# Substitutions in a nanobody against an XRE-family regulator

The target is a transcriptional regulator with an XRE-family helix-turn-helix domain.

Target sequence: MTPLGERIRELRRERGVSQKDMAASIGVSAAYLSALEHGHRGVPTWAMIQKIIGYFNVIWDDAEELQKLAEGSHPRVVVDTAGLSAAATELANLMAEAIDELNDAELSALNAQVREAIARKKRR

Starting nanobody, numbered sequentially along the chain: EVQLVESGGGLVQAGESLRLSCAASGSIFTFLFMGWYRQPPGKQREGVAAITSQGYRGYAESVKGRFAISKANAKNTVYLQMNSLRPEDTAVYYCKVFTRGGSYWGQGTQVTVSS

Predicted structure:
């Protein structure tokens, strides 16, 4: 499951719309939409995100949220630590090994720590 | 930095129309979507209408059928046609643009609708 997929499912449920009906309305296969919601596809194109925005009539904070979620919804991420510090390599390998063992509260706390650290620093 | 310039606000009577425009400055500017928020007197800012770069549109329920948003891509300009205005449409109207580099707000234009 990706953040984008979860949000699309929530929007469908709020409106009482099936995957089949949504897929037909935005011109995609039901298989594509199902794969997108379950995190089995990569980030949709901006063209596709616009169709979803138009379908749900979400154009303010919700539209901005959808695009930001798409940017954070790559289900397969590679962290290349070649040329980085030993601490960076250790962190990347620890996360890869342990990430499926952490619960949502633990993951959210780690996400917050990383975001706070980034906010404190000037990085390219 | 993106600068947004709103125009077209003013004082009108109920039932009349206004057309707001919002021009975004920037030689390489490409928006993802642009739109309008409004802040009625003593109330929270609320979304009114927006349009995506490919022309998909959305409206608040309170303005559907009365307001129409459009864009002129060559000018990086968005228009809000406001028809059948009501006193409750009185607000400061703010243009907003969402880009890959962030969101930007205009300074606002006053729309006042008297009964």
């Amino acid at each position: 499951m990706t953040p984008l997929g979860e949000r699309i499912r929530e929007l469908r449920r709020e409106r009482g719309v099936s995957q089949k009906d949504m897929a037909a309305s935005i011109g995609v296969s039901a298989a594509y939409l199902s794969a997108l919601e379950h995190g089995h596809r990569g980030v949709p194109t901006w063209a596709m995100i616009q169709k979803i925005i138009g379908y749900f009539n979400v154009i303010w904070d919700d539209a901005e949220e959808l695009q930001k979620l798409a940017e954070g919804s790559h289900p397969r991420v590679v962290v290349d630590t070649a040329g980085l510090s030993a601490a960076a390599t250790e962190l990347a390998n620890l996360m890869a090994e342990a990430i499926d063992e952490l619960n949502d509260a633990e993951l959210s706390a780690l996400n917050a720590q990383v975001r706070e650290a980034i906010a404190r620093k000037k990085r390219r | 930095e993106v600068q947004l310039v709103e125009s077209g606000g003013g004082l009108v009577q109920a039932g009349e129309s206004l057309r707001l425009s919002c021009a975004a400055s920037g030689s390489i500017f490409t928006f993802l979507f642009m739109g309008w928020y409004r802040q009625p007197p003593g109330k929270q800012r609320e979304g009114v209408a927006a349009i995506t770069s490919q022309g998909y549109r959305g409206y608040a329920e309170s303005v559907k059928g009365r307001f129409a948003i459009s864009k002129a891509n060559a000018k990086n300009t968005v228009y809000l046609q406001m028809n059948s205005l009501r006193p409750e449409d009185t607000a400061v109207y703010y243009c907003k643009v969402f880009t890959r580099g962030g969101s930007y707000w205009g300074q606002g234009t006053q729309v006042t609708v008297s009964s």

All structures and binding outcomes here come from computation, and none was measured.

## Thr30 to Arg

Changing the nanobody's Thr30 to Arg was predicted to weaken binding relative to the start. This CDR1 threonine had no stable contact to lose, and the candidate could not be placed reliably on the target, so contacts offered no explanation.

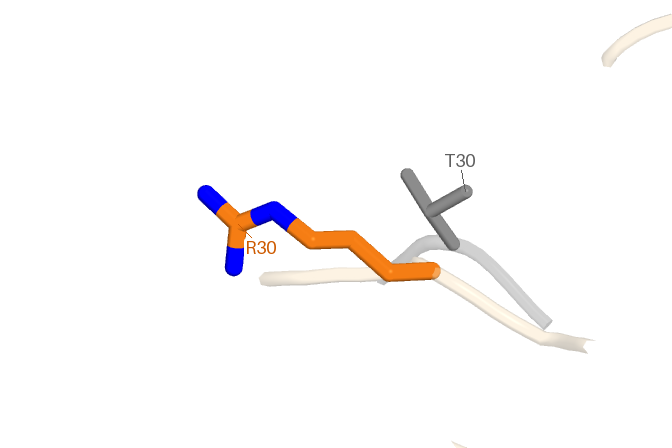
Thr30 to Arg on the earlier pose, with no target residue near enough to draw; close-ups show old side chains gray, new ones orange and target residues blue. Here and below, any dashes link polar atoms that lie close in one sampled model; the text goes by what most predictions agree on, which may be fewer bonds.

## Thr52 to Ile

Thr52 to Ile, in CDR2, also ranked lower than the start. The threonine had rested against the target's Gln50 and hydrogen-bonded to it. Isoleucine lacks a hydroxyl, which may explain the decline, although its pose was uncertain.

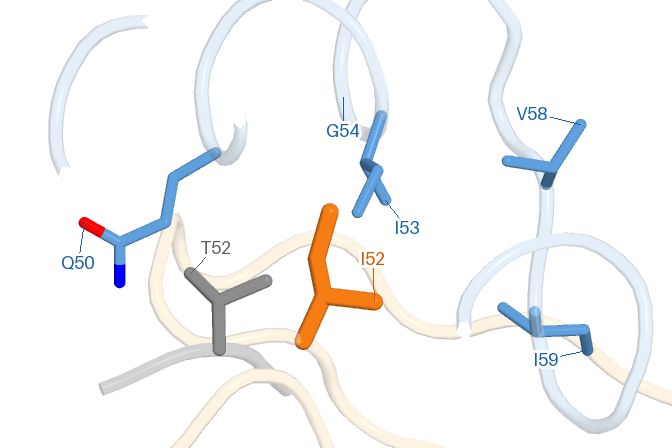
Thr52 to Ile near target Gln50, Ile53 and Ile59.

## Thr30 to Arg, Ser53 to Tyr and Gly58 to Asp

Together these substitutions increased predicted affinity, making this candidate the best design so far. The nanobody shifted, and Arg30 lay against the target's Trp46, its backbone hydrogen-bonding to target Trp46 and Gln50. Tyr53 traded serine's hydrogen bonds to those residues for packing against Gln50. Asp58 packed and hydrogen-bonded with the target's Trp60, where glycine had only grazed the same loop.

Elsewhere, the nanobody's Phe31 and Leu32 gained contact with Gln50, while its Thr52 lost Gln50 and its Tyr37 lost a hydrogen bond to target Asp61. Arg30 alone had ranked lower, so any benefit from it apparently depended on its partners.

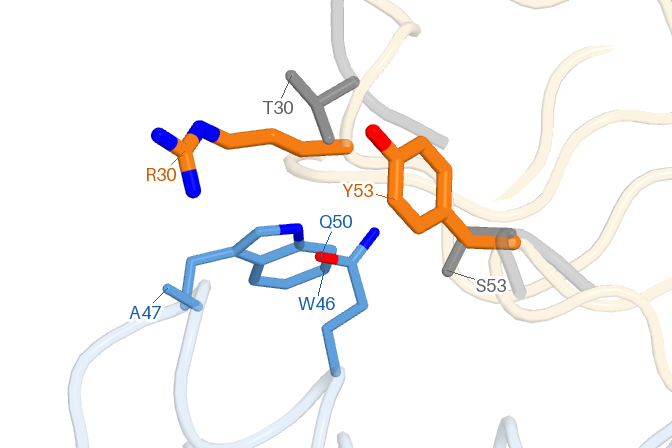
Ser53 to Tyr and Thr30 to Arg near target Trp46 and Gln50, with the old binder laid onto the new pose.

## Asp58 to Asn

With Asp58 to Asn, predicted affinity decreased sharply from the best design so far, and no dependable pose emerged. Asparagine is similar in size but neutral, suggesting that the hydrogen bond to the target's Trp60 favored a charged acceptor.

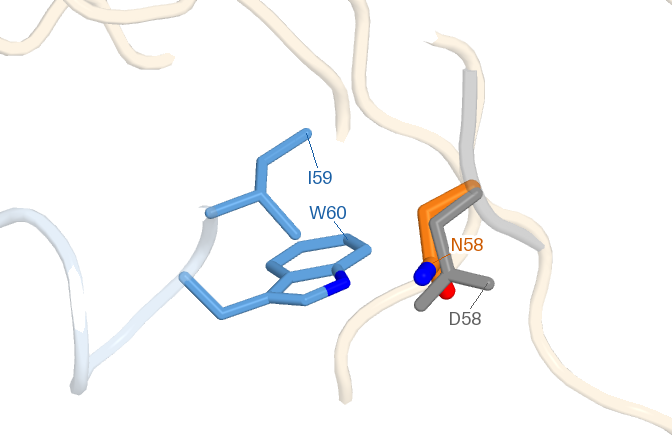
Asp58 to Asn on the earlier pose, beside target Ile59 and Trp60.

## Tyr53 to Lys

Tyr53 to Lys gave a much poorer predicted binder whose placement was unresolved. Tyrosine had lain against the target's Gln50, and a flexible, charged chain probably could not replace that flat surface.

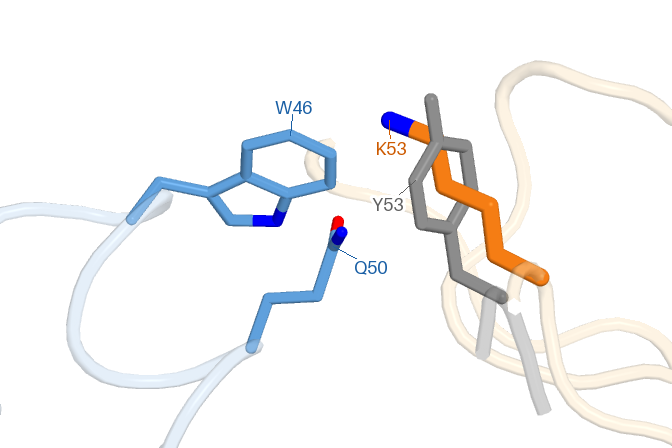
Tyr53 to Lys near target Trp46 and Gln50.

## Ala50 to Ser, Asp58 to Phe and Phe98 to Asn

This candidate scored far below the best design so far. The nanobody's Ala50 had nestled against target Ile59 and Trp60, Asp58 had bonded to Trp60, and Phe98 in CDR3 had covered target Glu64 and Gln67. Phenylalanine cannot reproduce aspartate's bond, but without a trustworthy pose, no single cause could be identified.

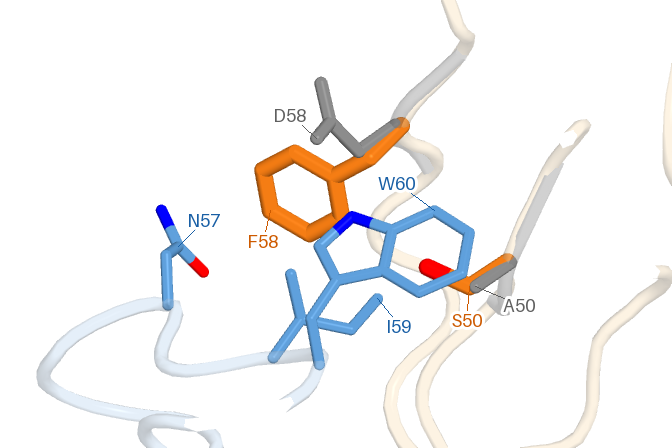
Asp58 to Phe and Ala50 to Ser on the earlier pose, near target Asn57, Ile59 and Trp60.

## Ile51 to Val, Gln54 to Ile and Thr99 to Ser

The combination ranked far lower, again with an uncertain pose. Ile51 and Thr99 had only skimmed the target, whereas the nanobody's Gln54 had hydrogen-bonded to the backbone of target Gln50. Isoleucine's side chain cannot do that, though its share of the decline remained unknown.

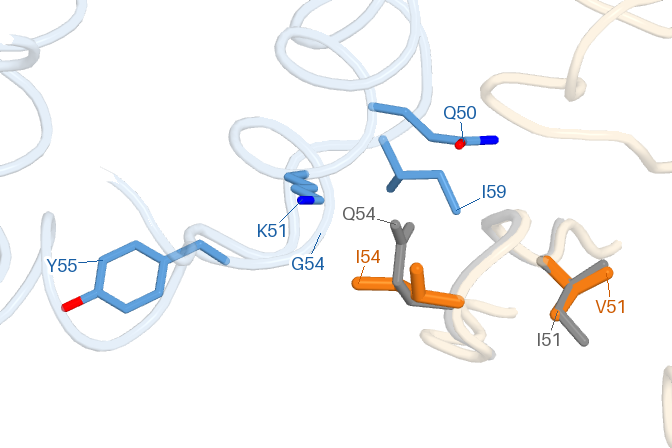
Gln54 to Ile and Ile51 to Val on the earlier pose, near target Gln50, Gly54 and Ile59.

## Gln54 to Asn

Gln54 to Asn was predicted to strengthen binding greatly and was carried forward. Glutamine had bonded to the backbone of target Gln50 and sat against target Gly54, which the shorter asparagine merely brushed. The nanobody's Tyr53 took over both contacts. Shortening the amide side chain seemingly let its aromatic neighbor settle against the helix, where glycine leaves room for a ring.

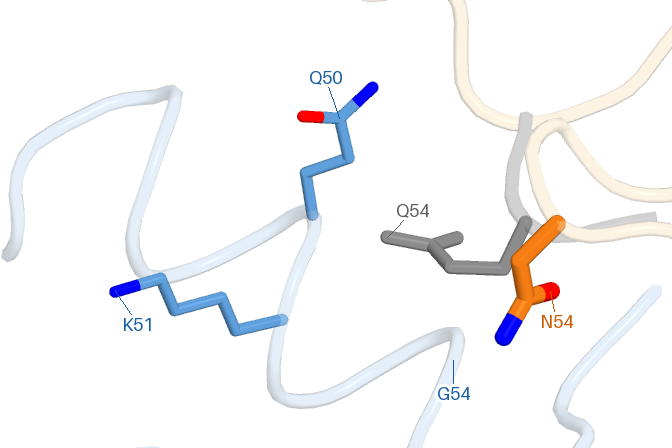
Gln54 to Asn beside target Gln50, Lys51 and Gly54.

## Thr99 to Ala

Thr99 to Ala scored far below the new best design. Both residues made only glancing contact with the target's Trp46, so the effect was probably indirect. Despite added packing by the nanobody's Leu32 and Asn54, its Arg30 and Tyr53 lost hydrogen bonds to target Gln50, and Tyr53 left target Gly54.

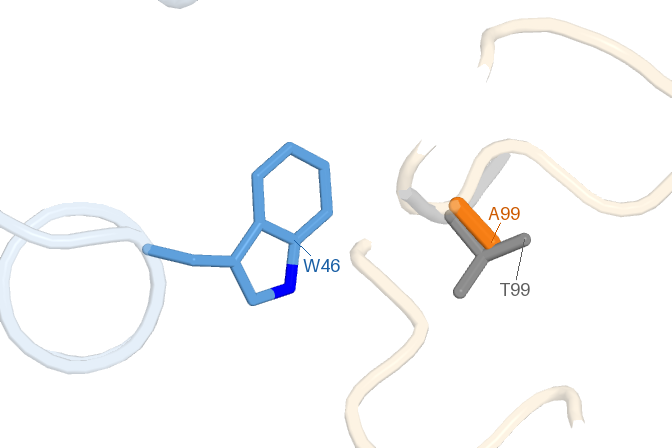
Thr99 to Ala beside target Trp46.

## Phe29 to Ser, Phe98 to Gln and Thr99 to Ala

These substitutions produced a far better predicted binder, which became the best design so far. Phe29 had lacked a lasting contact, but Ser29 bonded through its backbone to the target's Gln50. Gln98 kept phenylalanine's packing against target Glu64 and hydrogen-bonded to target Gln67, as did the backbone of Ala99. The nanobody's Arg30 lost packing but gained a backbone bond to Gln50, and Leu32 reached target Ile49 and Gln67.

An amide plausibly suited this polar patch better than a ring. Ala99 alone had ranked far lower, so the gain needed at least one of the other substitutions.

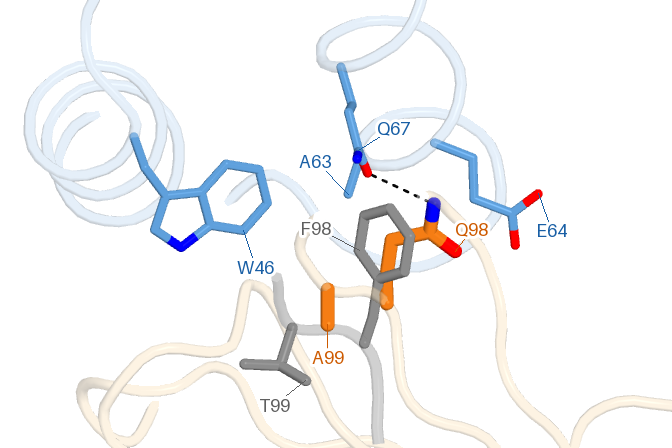
Phe98 to Gln and Thr99 to Ala near target Trp46, Glu64 and Gln67.

## Tyr53 to Glu

Predicted affinity decreased steeply with Tyr53 to Glu. Glutamate scarcely reached the target's Gln50, giving up tyrosine's backbone bond there and its fit against target Gly54. The nanobody's Ser29 and Arg30 also lost backbone bonds to Gln50. Since both lysine and glutamate ranked far lower, the missing ring seemed a likelier cause than the sign of the charge.

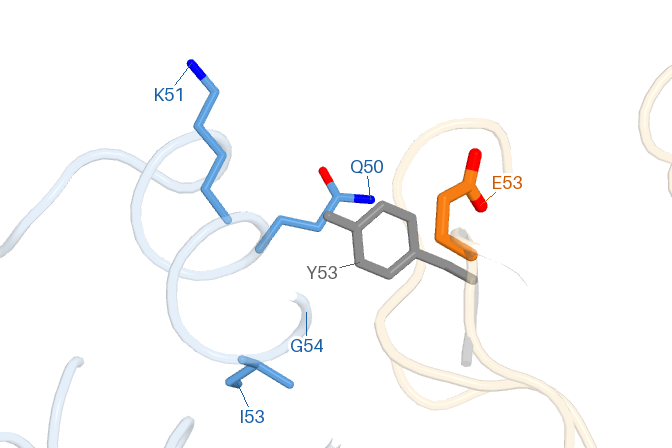
Tyr53 to Glu near target Gln50, Lys51 and Gly54.

## Asn54 to Gln

The reversal Asn54 to Gln was predicted to weaken binding. Glutamine regained its contacts with target Gln50 and Gly54, but the nanobody's Tyr53 and Ser29 lost their bonds to Gln50. This supported the inference that glutamine competed with Tyr53 for the same site.

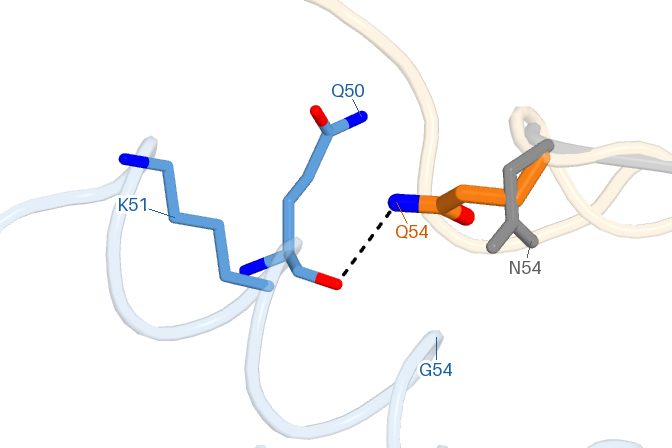
Asn54 to Gln beside target Gln50, Lys51 and Gly54.

## Phe31 to Leu, Tyr56 to Ile and Gln98 to Glu

This set ranked far below the best design so far and yielded no reliable pose. Phe31 had made a backbone bond to target Gln50, and Tyr56 had rested on target Asn57 and Ile59. Removing their rings may have hurt, as may placing the negative Glu98 where glutamine had met the target's Glu64.

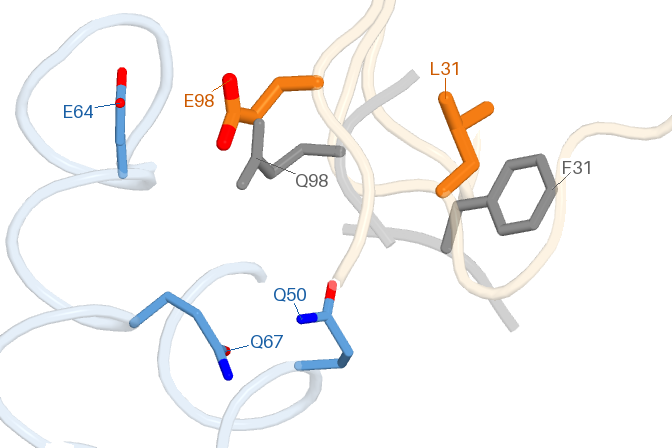
Gln98 to Glu and Phe31 to Leu near target Gln50, Glu64 and Gln67.

## Phe31 to Trp, Thr52 to Asn and Tyr53 to Lys

The resulting candidate was a much poorer predicted binder. Trp31 preserved the backbone bond to target Gln50, and Asn52 kept contact with target Ile59 while adding a bond to target Asn57. Lys53, however, only grazed Gln50, and the nanobody's Arg30, Leu32 and Ala50 each lost contact. Lysine's earlier result made it the likeliest cause.

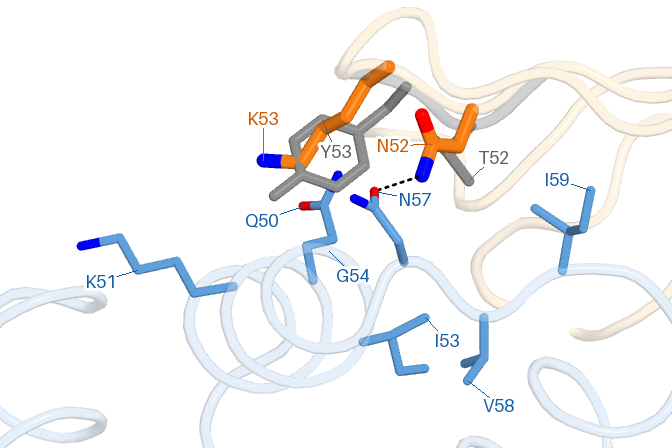
Tyr53 to Lys and Thr52 to Asn near target Gln50, Gly54, Asn57 and Ile59.

## Asn54 to Ser, Arg100 to Tyr and Gly101 to Thr

Together these were predicted to weaken binding markedly. Ser54, like asparagine, just brushed target Gly54. Tyr100 kept arginine's packing against target Trp46 and added a backbone bond to target Gln67, while Thr101 lost glycine's faint contact there. The cost may have arisen in CDR1, where Arg30 and Leu32 lost contacts with target Gln50.

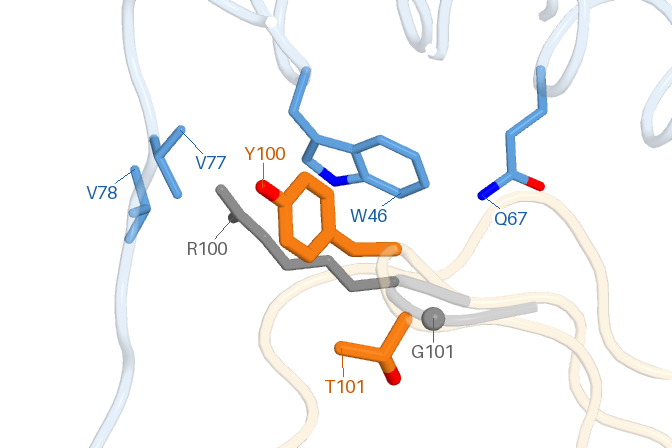
Arg100 to Tyr and Gly101 to Thr near target Trp46 and Gln67, with the old binder laid onto the new pose.

## Phe31 to His, Leu32 to Phe and Tyr56 to Ser

Here predicted affinity decreased greatly, and the pose was indeterminate. Leu32 had fitted among the target's Trp46, Ile49, Gln50, Ile53 and Gln67, a largely hydrophobic niche that phenylalanine might overfill. The other substitutions could also have disturbed Phe31's bond to Gln50 or Tyr56's packing against the target loop.

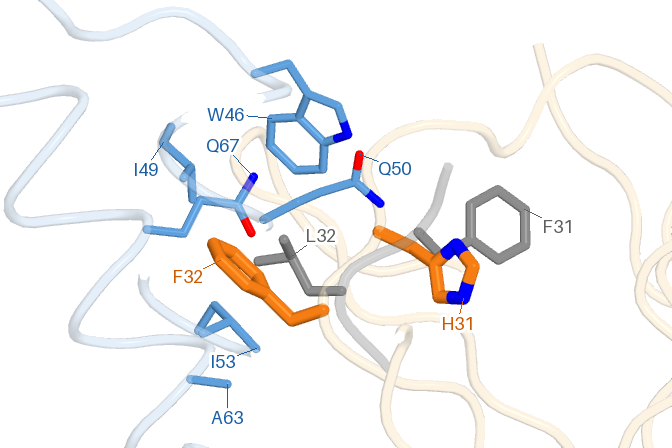
Leu32 to Phe and Phe31 to His on the earlier pose, near target Trp46, Ile49, Gln50 and Ile53.

## Ser29 to Tyr, Leu32 to Ile and Asn54 to His

This candidate ranked far lower than the best design so far. Tyr29 engaged target Trp46 in place of Gln50, and the differently branched Ile32 missed target Ile49 and Gln67. His54 leaned on Gln50 while the nanobody's Tyr53 lost its hydrogen bond there, perhaps through the same competition seen with glutamine.

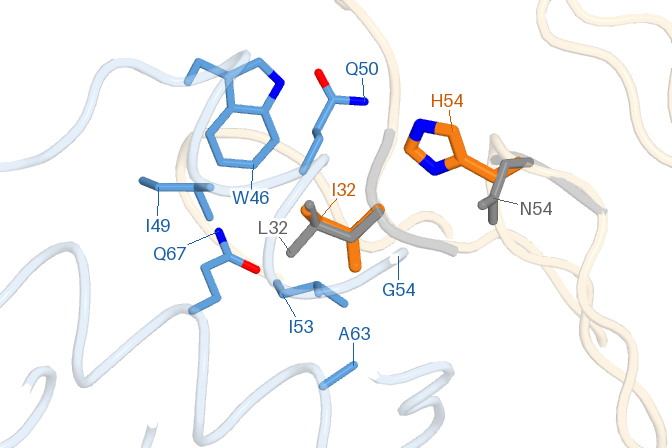
Leu32 to Ile and Asn54 to His near target Ile49, Gln50, Gly54 and Gln67.

## What the predictions favor for this target

The overall best was the tenth candidate, a far better predicted binder than the start, with a confidently modelled interface. It carried Ser29, Arg30, Tyr53, Asn54, Asp58, Gln98 and Ala99.

Final sequence: EVQLVESGGGLVQAGESLRLSCAASGSISRFLFMGWYRQPPGKQREGVAAITYNGYRDYAESVKGRFAISKANAKNTVYLQMNSLRPEDTAVYYCKVQARGGSYWGQGTQVTVSS

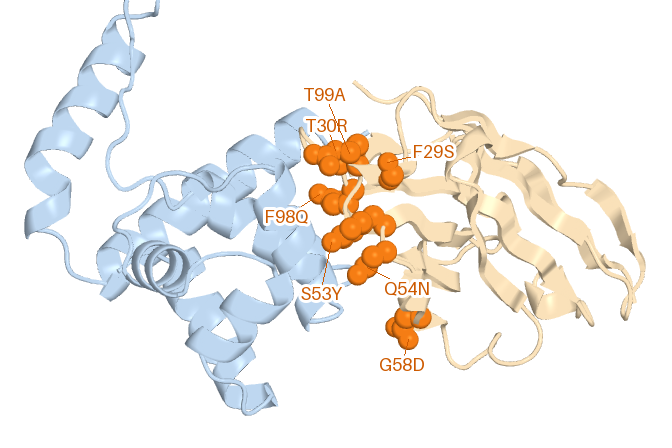
The final complex, with the target pale blue, the binder pale orange and side chains that differ from the start as orange spheres.

On the target's Trp46 to Gly54 helix, the predictions favor backbone hydrogen bonds from nanobody residues 29 to 31 to Gln50, leucine at 32 in the hydrophobic niche, and tyrosine at 53 with asparagine beside it at 54. At the target's Ile59 and Trp60, they favor aspartate at nanobody position 58, supported by packing from Phe33, Tyr37, Ala50, Thr52 and Tyr56. The target's Glu64 and Gln67 were met by the nanobody's Lys96 salt bridge, the neutral amide of Gln98 and the backbone of Ala99.

The predictions disfavor charged residues at nanobody position 53, a longer amide at 54 and loss of the acid at 58. Evidence for Leu32 and Gln98 came only from combined substitutions and is less certain. Arg30 and Ala99 each ranked lower when introduced alone, so both are favored only in combination.